Client: The target is a flavin reductase family protein from Candidatus Aenigmatarchaeota archaeon: MRYPITQAYRLLSPRLLTLITTVNLKNGINAAPADFVSPASFNPPIVIVSLTPGIRTYKNIKETNEFVINILPRQYLDQILRCAARYPEGINKLEIVGLKWYSSSIVKPPRIKEANIWLECRALEEKRVGDHFAIFGEVLAAEVRDEIIKEGEVDLAKVSPVLHLIKDNFAVDYKIIKHKRYDYK

The starting minibinder is: MRPLTVEVIEEILASRGVLETPAGRRLVEKYRAMVERGLEEQSDHPHDMDLTEEEAALYVLVVEEA

Modelled complex:
Amino acid sequence: MRYPITQAYRLLSPRLLTLITTVNLKNGINAAPADFVSPASFNPPIVIVSLTPGIRTYKNIKETNEFVINILPRQYLDQILRCAARYPEGINKLEIVGLKWYSSSIVKPPRIKEANIWLECRALEEKRVGDHFAIFGEVLAAEVRDEIIKEGEVDLAKVSPVLHLIKDNFAVDYKIIKHKRYDYK
Amino acid sequence: MRPLTVEVIEEILASRGVLETPAGRRLVEKYRAMVERGLEEQSDHPHDMDLTEEEAALYVLVVEEA
């Protein structure tokens, strides 16, 4: 079947669903779901976040160069998705959706308390890519909740992330398998 | 750049003489429907709008002008 090219991005599914927190110049808190998020570099540690510029997340990052990527476990899916709505300036939508927050270690935007992974980021540069900007963010701090650690490493089963598919379809509770990769000799 | 609203989109399309075209009207209707669903702050370019190629070209125009 030939697929419409304006919808081709849907075929790159699943995507990790994140909640990005930002602040404006008056320290007003905003949060919005994002799944155009990818690692880009190990050293320096850089992520790419692709955002359409007509939203507060982009405006806040453009003004402050700071954001936090929060990865929440699946039980908070409803709260994550309710952050997609725009509320009047001065309203902290985190209070409305029932998520808690606390101060980040390096950047001004807060961490979401219910998350189990936090990446505190500084925007380095951006490139317009059609109807989006690809924002390159340096990870300044990375923290994981102790409960998702098993034997000194992140236990992938305990992360319990949401994966966004197409439209209102999400994947949760996926099976994790271990598959030995070959020796190069 | 200011956050997009239905009014901002209408203003930009009108200034370019394309608001009253079929594609211009459909874009406004689809954006309004997305706002009514409370989706206007998600980062994904619009998996819920199902834009045609013509409508998507107008949306790029809007984003560039805003």
């Amino acid at each position: 079947m030939r697929y419409p090219i304006t919808q081709a991005y849907r075929l790159l599914s699943p995507r990790l669903l994140t909640l990005i927190t930002t602040v404006n110049l008056k320290n007003g808190i905003n949060a919005a779901p994002a799944d155009f998020v990818s690692p880009a570099s190990f050293n320096p540690p850089i992520v790419i976040v692709s955002l359409t510029p007509g939203i507060r997340t982009y405006k806040n990052i453009k003004e402050t160069n700071e954001f936090v990527i929060n990865i929440l476990p699946r039980q908070y899916l409803d709260q994550i998705l309710r952050c997609a709505a725009r509320y009047p300036e001065g309203i902290n939508k985190l209070e409305i959706v029932g998520l808690k927050w606390y101060s980040s270690s390096i950047v001004k935007p807060p961490r979401i308390k219910e998350a189990n992974i936090w990446l505190e980021c500084r925007a380095l540069e951006e490139k317009r890519v059609g109807d989006h900007f690809a924002i390159f963010g340096e990870v300044l701090a990375a923290e994981v909740r102790d409960e998702i650690i098993k034997e000194g490493e992140v236990d992938l089963a305990k992360v319990s992330p949401v994966l966004h598919l197409i439209k209102d379809n999400f994947a949760v509770d996926y099976k994790i398998i271990k598959h030995k990769r070959y020796d190069y000799k | 750049m200011r956050p997009l609203t239905v009014e901002v989109i209408e203003e930009i399309l009108a200034s370019r003489g394309v608001l009253e075209t079929p594609a211009g009207r459909r874009l406004v209707e689809k954006y309004r429907a997305m706002v009514e669903r409370g989706l206007e702050e998600q980062s994904d370019h619009p998996h819920d709008m199902d834009l045609t190629e013509e409508e998507a070209a107008l949306y790029v125009l809007v984003v560039e002008e805003a």

Consultant: All structures and binding outcomes here are computed predictions, not measurements.

Client: What does L39Y+E53K+E64R do to the binder?

Consultant: It ranks far worse than the start. Originally, loop residue L39 grazes target A84, while in helix 4, E53 rests against target T6 and E64 brushes target R128. The mutant cannot be placed reliably on the target, and no single mutation can be blamed.

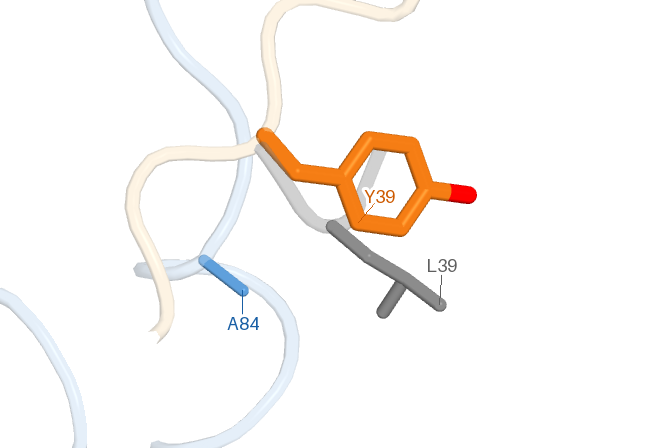
L39Y beside target A84, with the old side chain gray, the new one orange and target residues blue. Each close-up shows one of several predicted models, with close polar atoms joined by dashes; a bond that most other predictions lack is treated as absent in the text.

Client: And E40D?

Consultant: Predicted affinity is lower than the start's. Loop residue E40 lies against target A85 and R86 and hydrogen-bonds to the backbones of target A84 and R86. D40 keeps only the packing against target R86. The charge is unchanged, so glutamate's extra length probably matters. A new salt bridge from E64 to target R128 does not make up the difference.

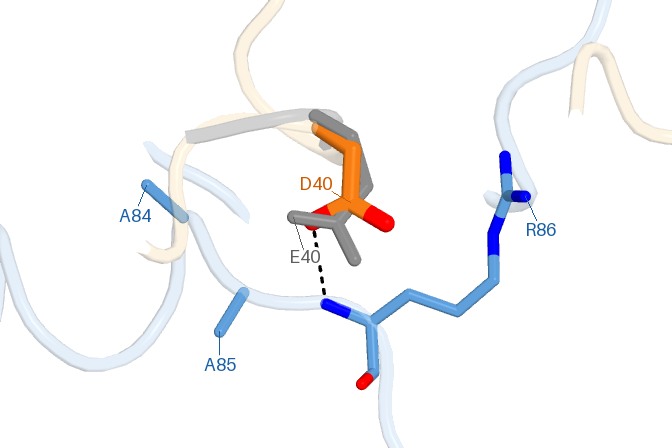
E40D with target A84, A85 and R86.

Client: What about M1A+E53W+E64F?

Consultant: It is predicted to bind far more weakly than the start. The mutations shorten M1, which contacts target P53, and put aromatic rings where acids met target T6 and R128. No dependable binding geometry emerges, so the cause is unresolved.

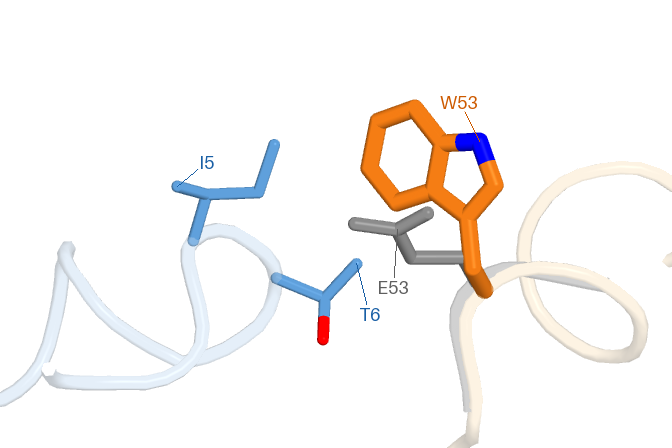
E53W overlaid on the earlier design's pose, near target I5 and T6.

Client: How does V63R fare?

Consultant: Far worse than the start in the ranking. V63, in helix 4, nestles against target P53 and D131. Arginine may be too large for that spot despite the nearby acid, though the mutant's placement is too uncertain to show this.

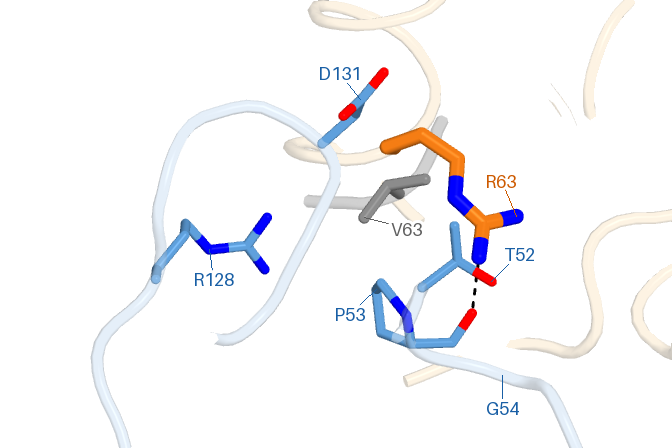
V63R among target P53, R128 and D131.

Client: And Y31D?

Consultant: Predicted affinity is far lower than the start's. Y31, in helix 2, only skims target R86, and the mutant has no reliable pose, so contacts explain little. Perhaps the ring supports the binder's own fold.

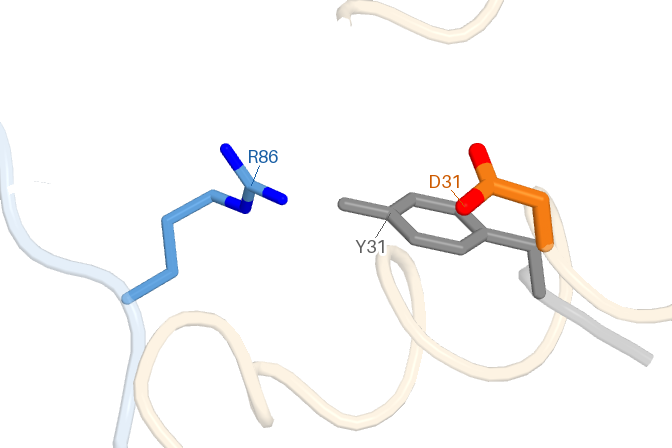
Y31D near target R86.

Client: What happens with R37T+L51N+Y59K?

Consultant: This ranks far worse than the start. There, R37 in helix 2 forms a salt bridge with target D168, the loop backbone at L51 hydrogen-bonds to target Q7, and Y59 in helix 4 leans on target D131. Losing the charge, the hydrophobic side chain or the ring could each hurt, but the mutant's contacts are uncertain.

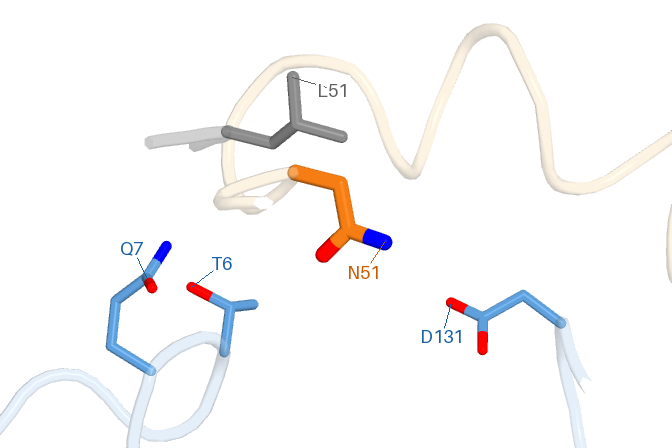
L51N overlaid on the earlier design's pose, with target T6, Q7 and D131.

Client: What of H47Q?

Consultant: It is predicted to bind more weakly than the start. H47, in helix 3, sits against target Y9, and its backbone hydrogen-bonds to target Y9 and R10. Glutamine keeps the contacts with target Y9 but trades the bond to target R10 for one to target R15. E40 also loses contacts, so the ring may help position the neighboring loop.

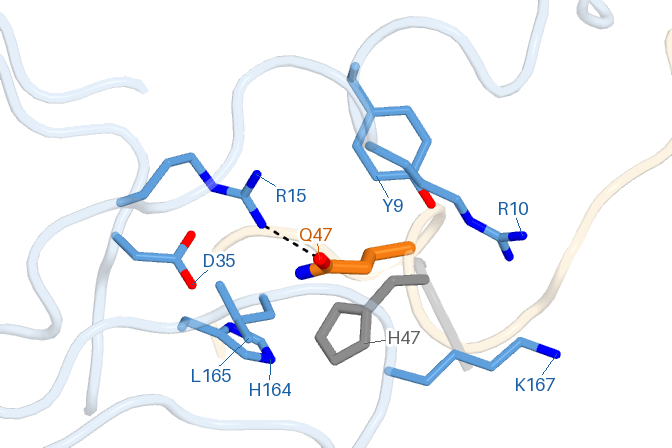
H47Q with target Y9, R10 and R15.

Client: And L51S?

Consultant: It ranks far worse, so the start remains the best design so far. Binder L51 bonds to target Q7 through its backbone, which serine could also do, yet no credible complex results. The leucine side chain may hold this loop in shape.

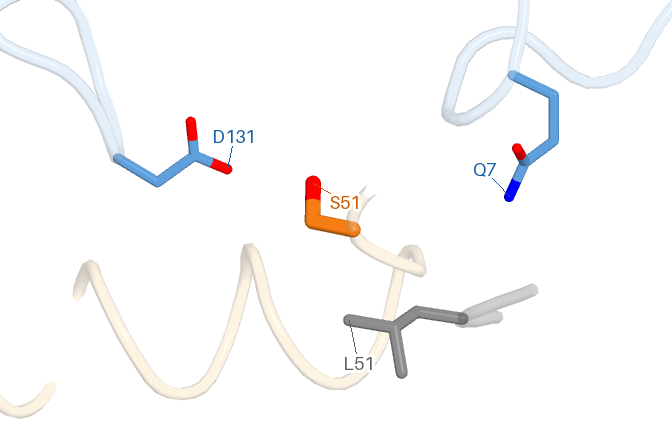
L51S overlaid on the earlier design's pose, near target Q7 and D131.

Client: What does P3L do?

Consultant: Predicted affinity is higher, and this becomes the best design so far. In the N-terminal loop, proline contacts only target K59, whereas leucine also reaches target I55, R56 and R86. It plausibly covers more nonpolar surface, including the carbon stems of those basic residues. Meanwhile, M1 shifts from target P53 to target K59.

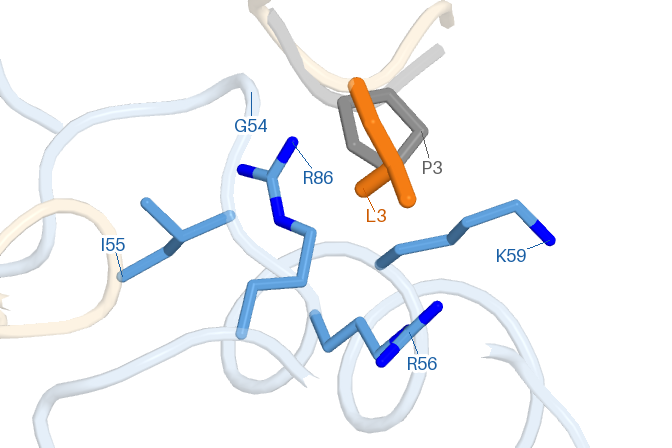
P3L among target I55, R56, K59 and R86.

Client: With L3 kept, what about M1Q+G38E+Y59H?

Consultant: That ranks far worse than the P3L design. Beforehand, M1 touches target Y58 and K59, G38 shares a backbone hydrogen bond with target A85, and Y59 bonds to target T52 while contacting target D131. The loop may need glycine's flexibility, but the mutant lacks a trustworthy pose and the effects cannot be separated.

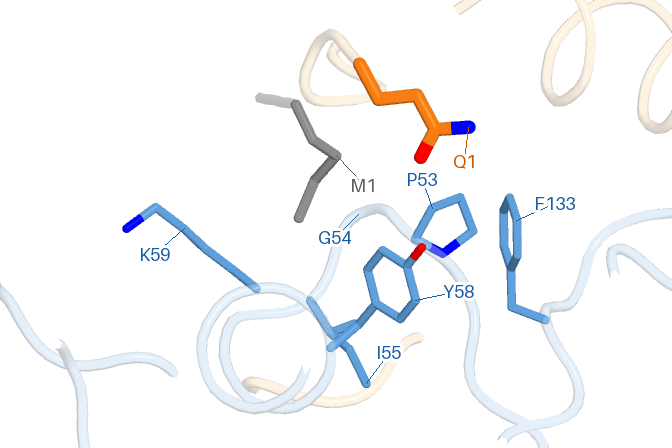
M1Q near target P53, Y58 and K59.

Client: And L3H+H47D+E53Q?

Consultant: Binding is predicted to be far weaker than with P3L alone. H3 loses leucine's packing against target I55 and R86, while Q53 still meets target T6. D47 gains a salt bridge with target R10 and hydrogen bonds to target Y9 and K167, but E40 loses contacts with target A85 and R86. Lost packing may outweigh the polar gains, though no mutation is isolated.

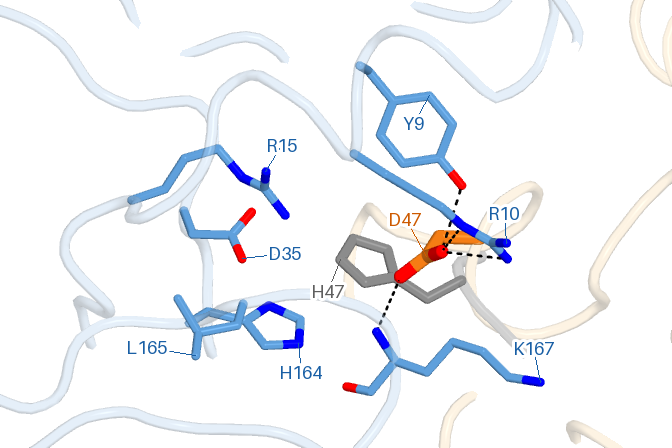
H47D with target Y9, R10 and K167.

Client: How about D50Q?

Consultant: It ranks worse than the P3L design. Loop residue D50 forms salt bridges with target R10 and K167, which neutral glutamine hardly reaches. E40 and S43 lose contacts too. The negative charge likely anchors this stretch to a basic patch.

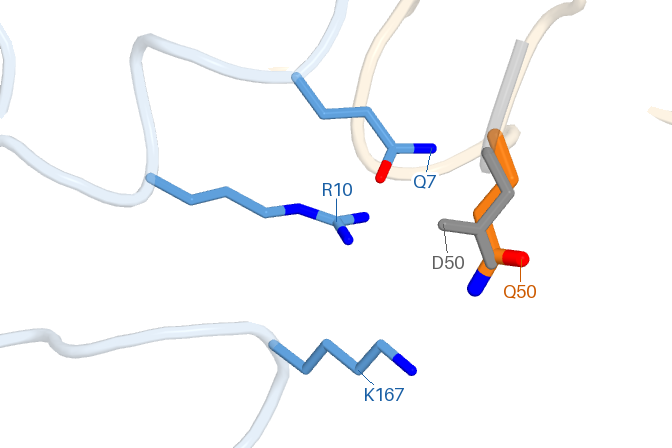
D50Q beside target Q7, R10 and K167.

Client: What comes of D44Y+E64Q+A66L?

Consultant: It is predicted to bind more tightly than the P3L design and becomes the best design so far. Loop residue D44 touches target F36 but sits near the like charge of target D35. Y44 instead lies against target A34, D35 and H164, plausibly replacing repulsion with packing. At the C-terminus, L66 reaches target P53, where alanine had no steady contact. Q64, like E64, only grazes target R128. Elsewhere, H47 gains contacts with target I166 and K167, and L3 leaves target K59. The credit belongs to the mutations jointly.

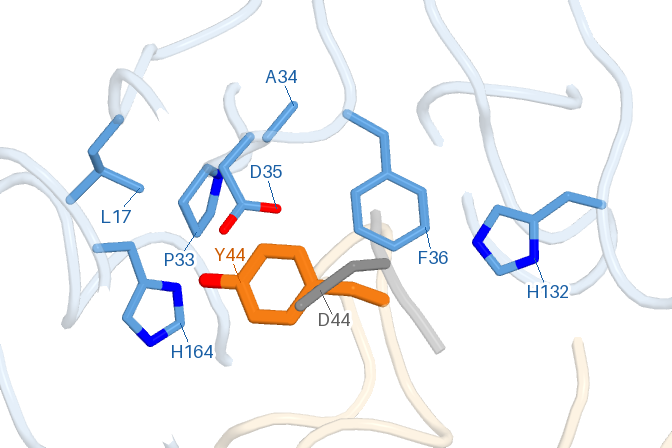
D44Y among target A34, D35, F36 and H164.

Client: Building on that, what about E40D+Y44F+L51K?

Consultant: Predicted affinity is lower than for the best design so far. D40 loses packing against target A85, and K51 moves its backbone bond from target Q7 to target T6. F44 keeps tyrosine's partners and adds target L17 and P33. Since E40D and L51S each hurt alone, phenylalanine need not be at fault.

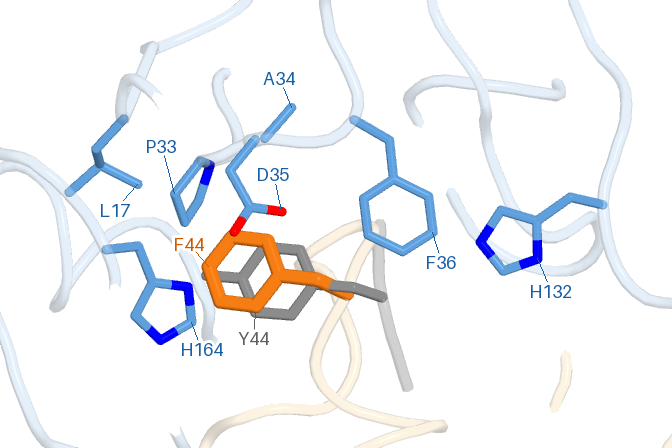
Y44F with target L17, P33, A34, D35 and H164.

Client: And L3Q+E40R+T52S?

Consultant: This mutant ranks far worse than the best design so far. Q3 only skims target I55, R56 and R86, where leucine fitted closely. R40 keeps the backbone bond to target A84 but loses target A85 and brings positive charge near target R86. S52 gives up a marginal loop contact with target T6. Lost packing and repulsion are both plausible causes.

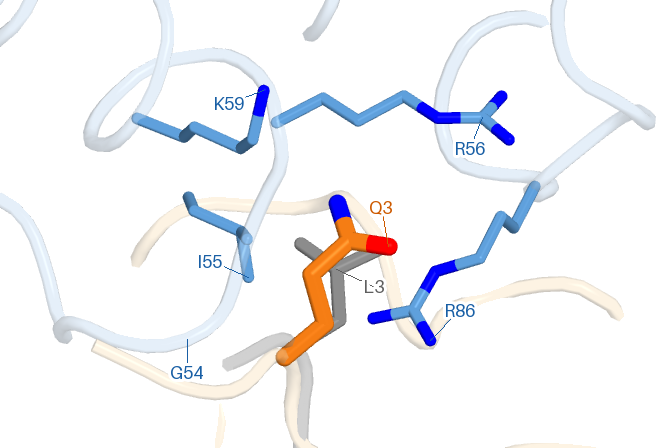
L3Q near target I55, R56 and R86.

Client: What does S43Q do?

Consultant: It is predicted to bind more weakly than the best design so far. Both loop residues contact target L51 and H132, but glutamine adds target A34 and switches a backbone bond from target T52 to target P33. H47 loses target I166 and K167, suggesting that the larger side chain displaces this segment.

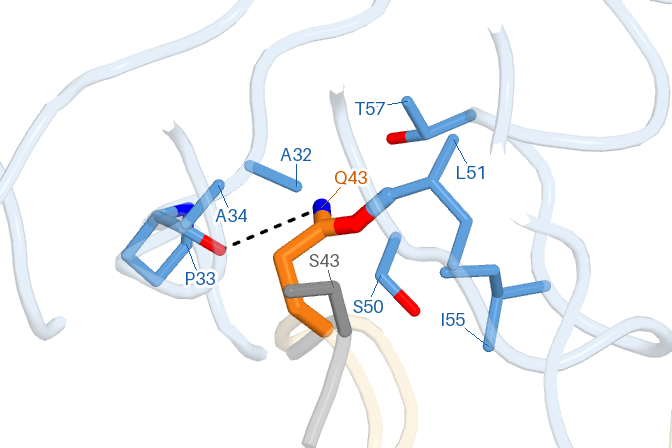
S43Q among target P33, A34 and L51.

Client: Which design is best overall?

Consultant: The one carrying P3L+D44Y+E64Q+A66L, which ranks far better than the start and has a confidently predicted interface: MRLLTVEVIEEILASRGVLETPAGRRLVEKYRAMVERGLEEQSYHPHDMDLTEEEAALYVLVVQEL

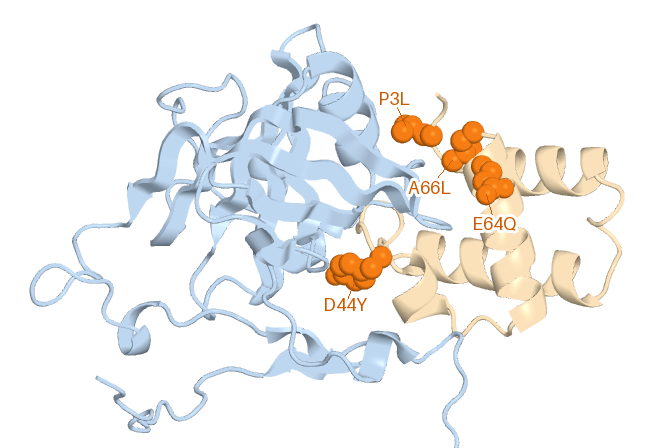
The final complex, with the target pale blue, the binder pale orange and side chains that differ from the start as orange spheres.

Client: What does this target want from a binder?

Consultant: The predictions favor leucine at binder position 3, against target I55, R56 and R86. They also favor an aromatic ring at 44 beside target D35 and a hydrophobic residue at 66 on target P53, although that gain comes as a set with E64Q.

The central stretch carries much of the modelled interface. It favors glutamate at 40 by target A85 and R86, a small residue at 43, histidine at 47 against target Y9, and an acid at 50 for target R10 and K167. Binder E41 packs extensively and forms a salt bridge with target R86, but no mutant tests it.

The predictions argue against polar replacements at binder positions 3 and 51, shortening or reversing the charge of E40, neutralizing D50, and arginine in place of V63. They also favor keeping Y31, a reminder that a side chain with little target contact is not necessarily free to change.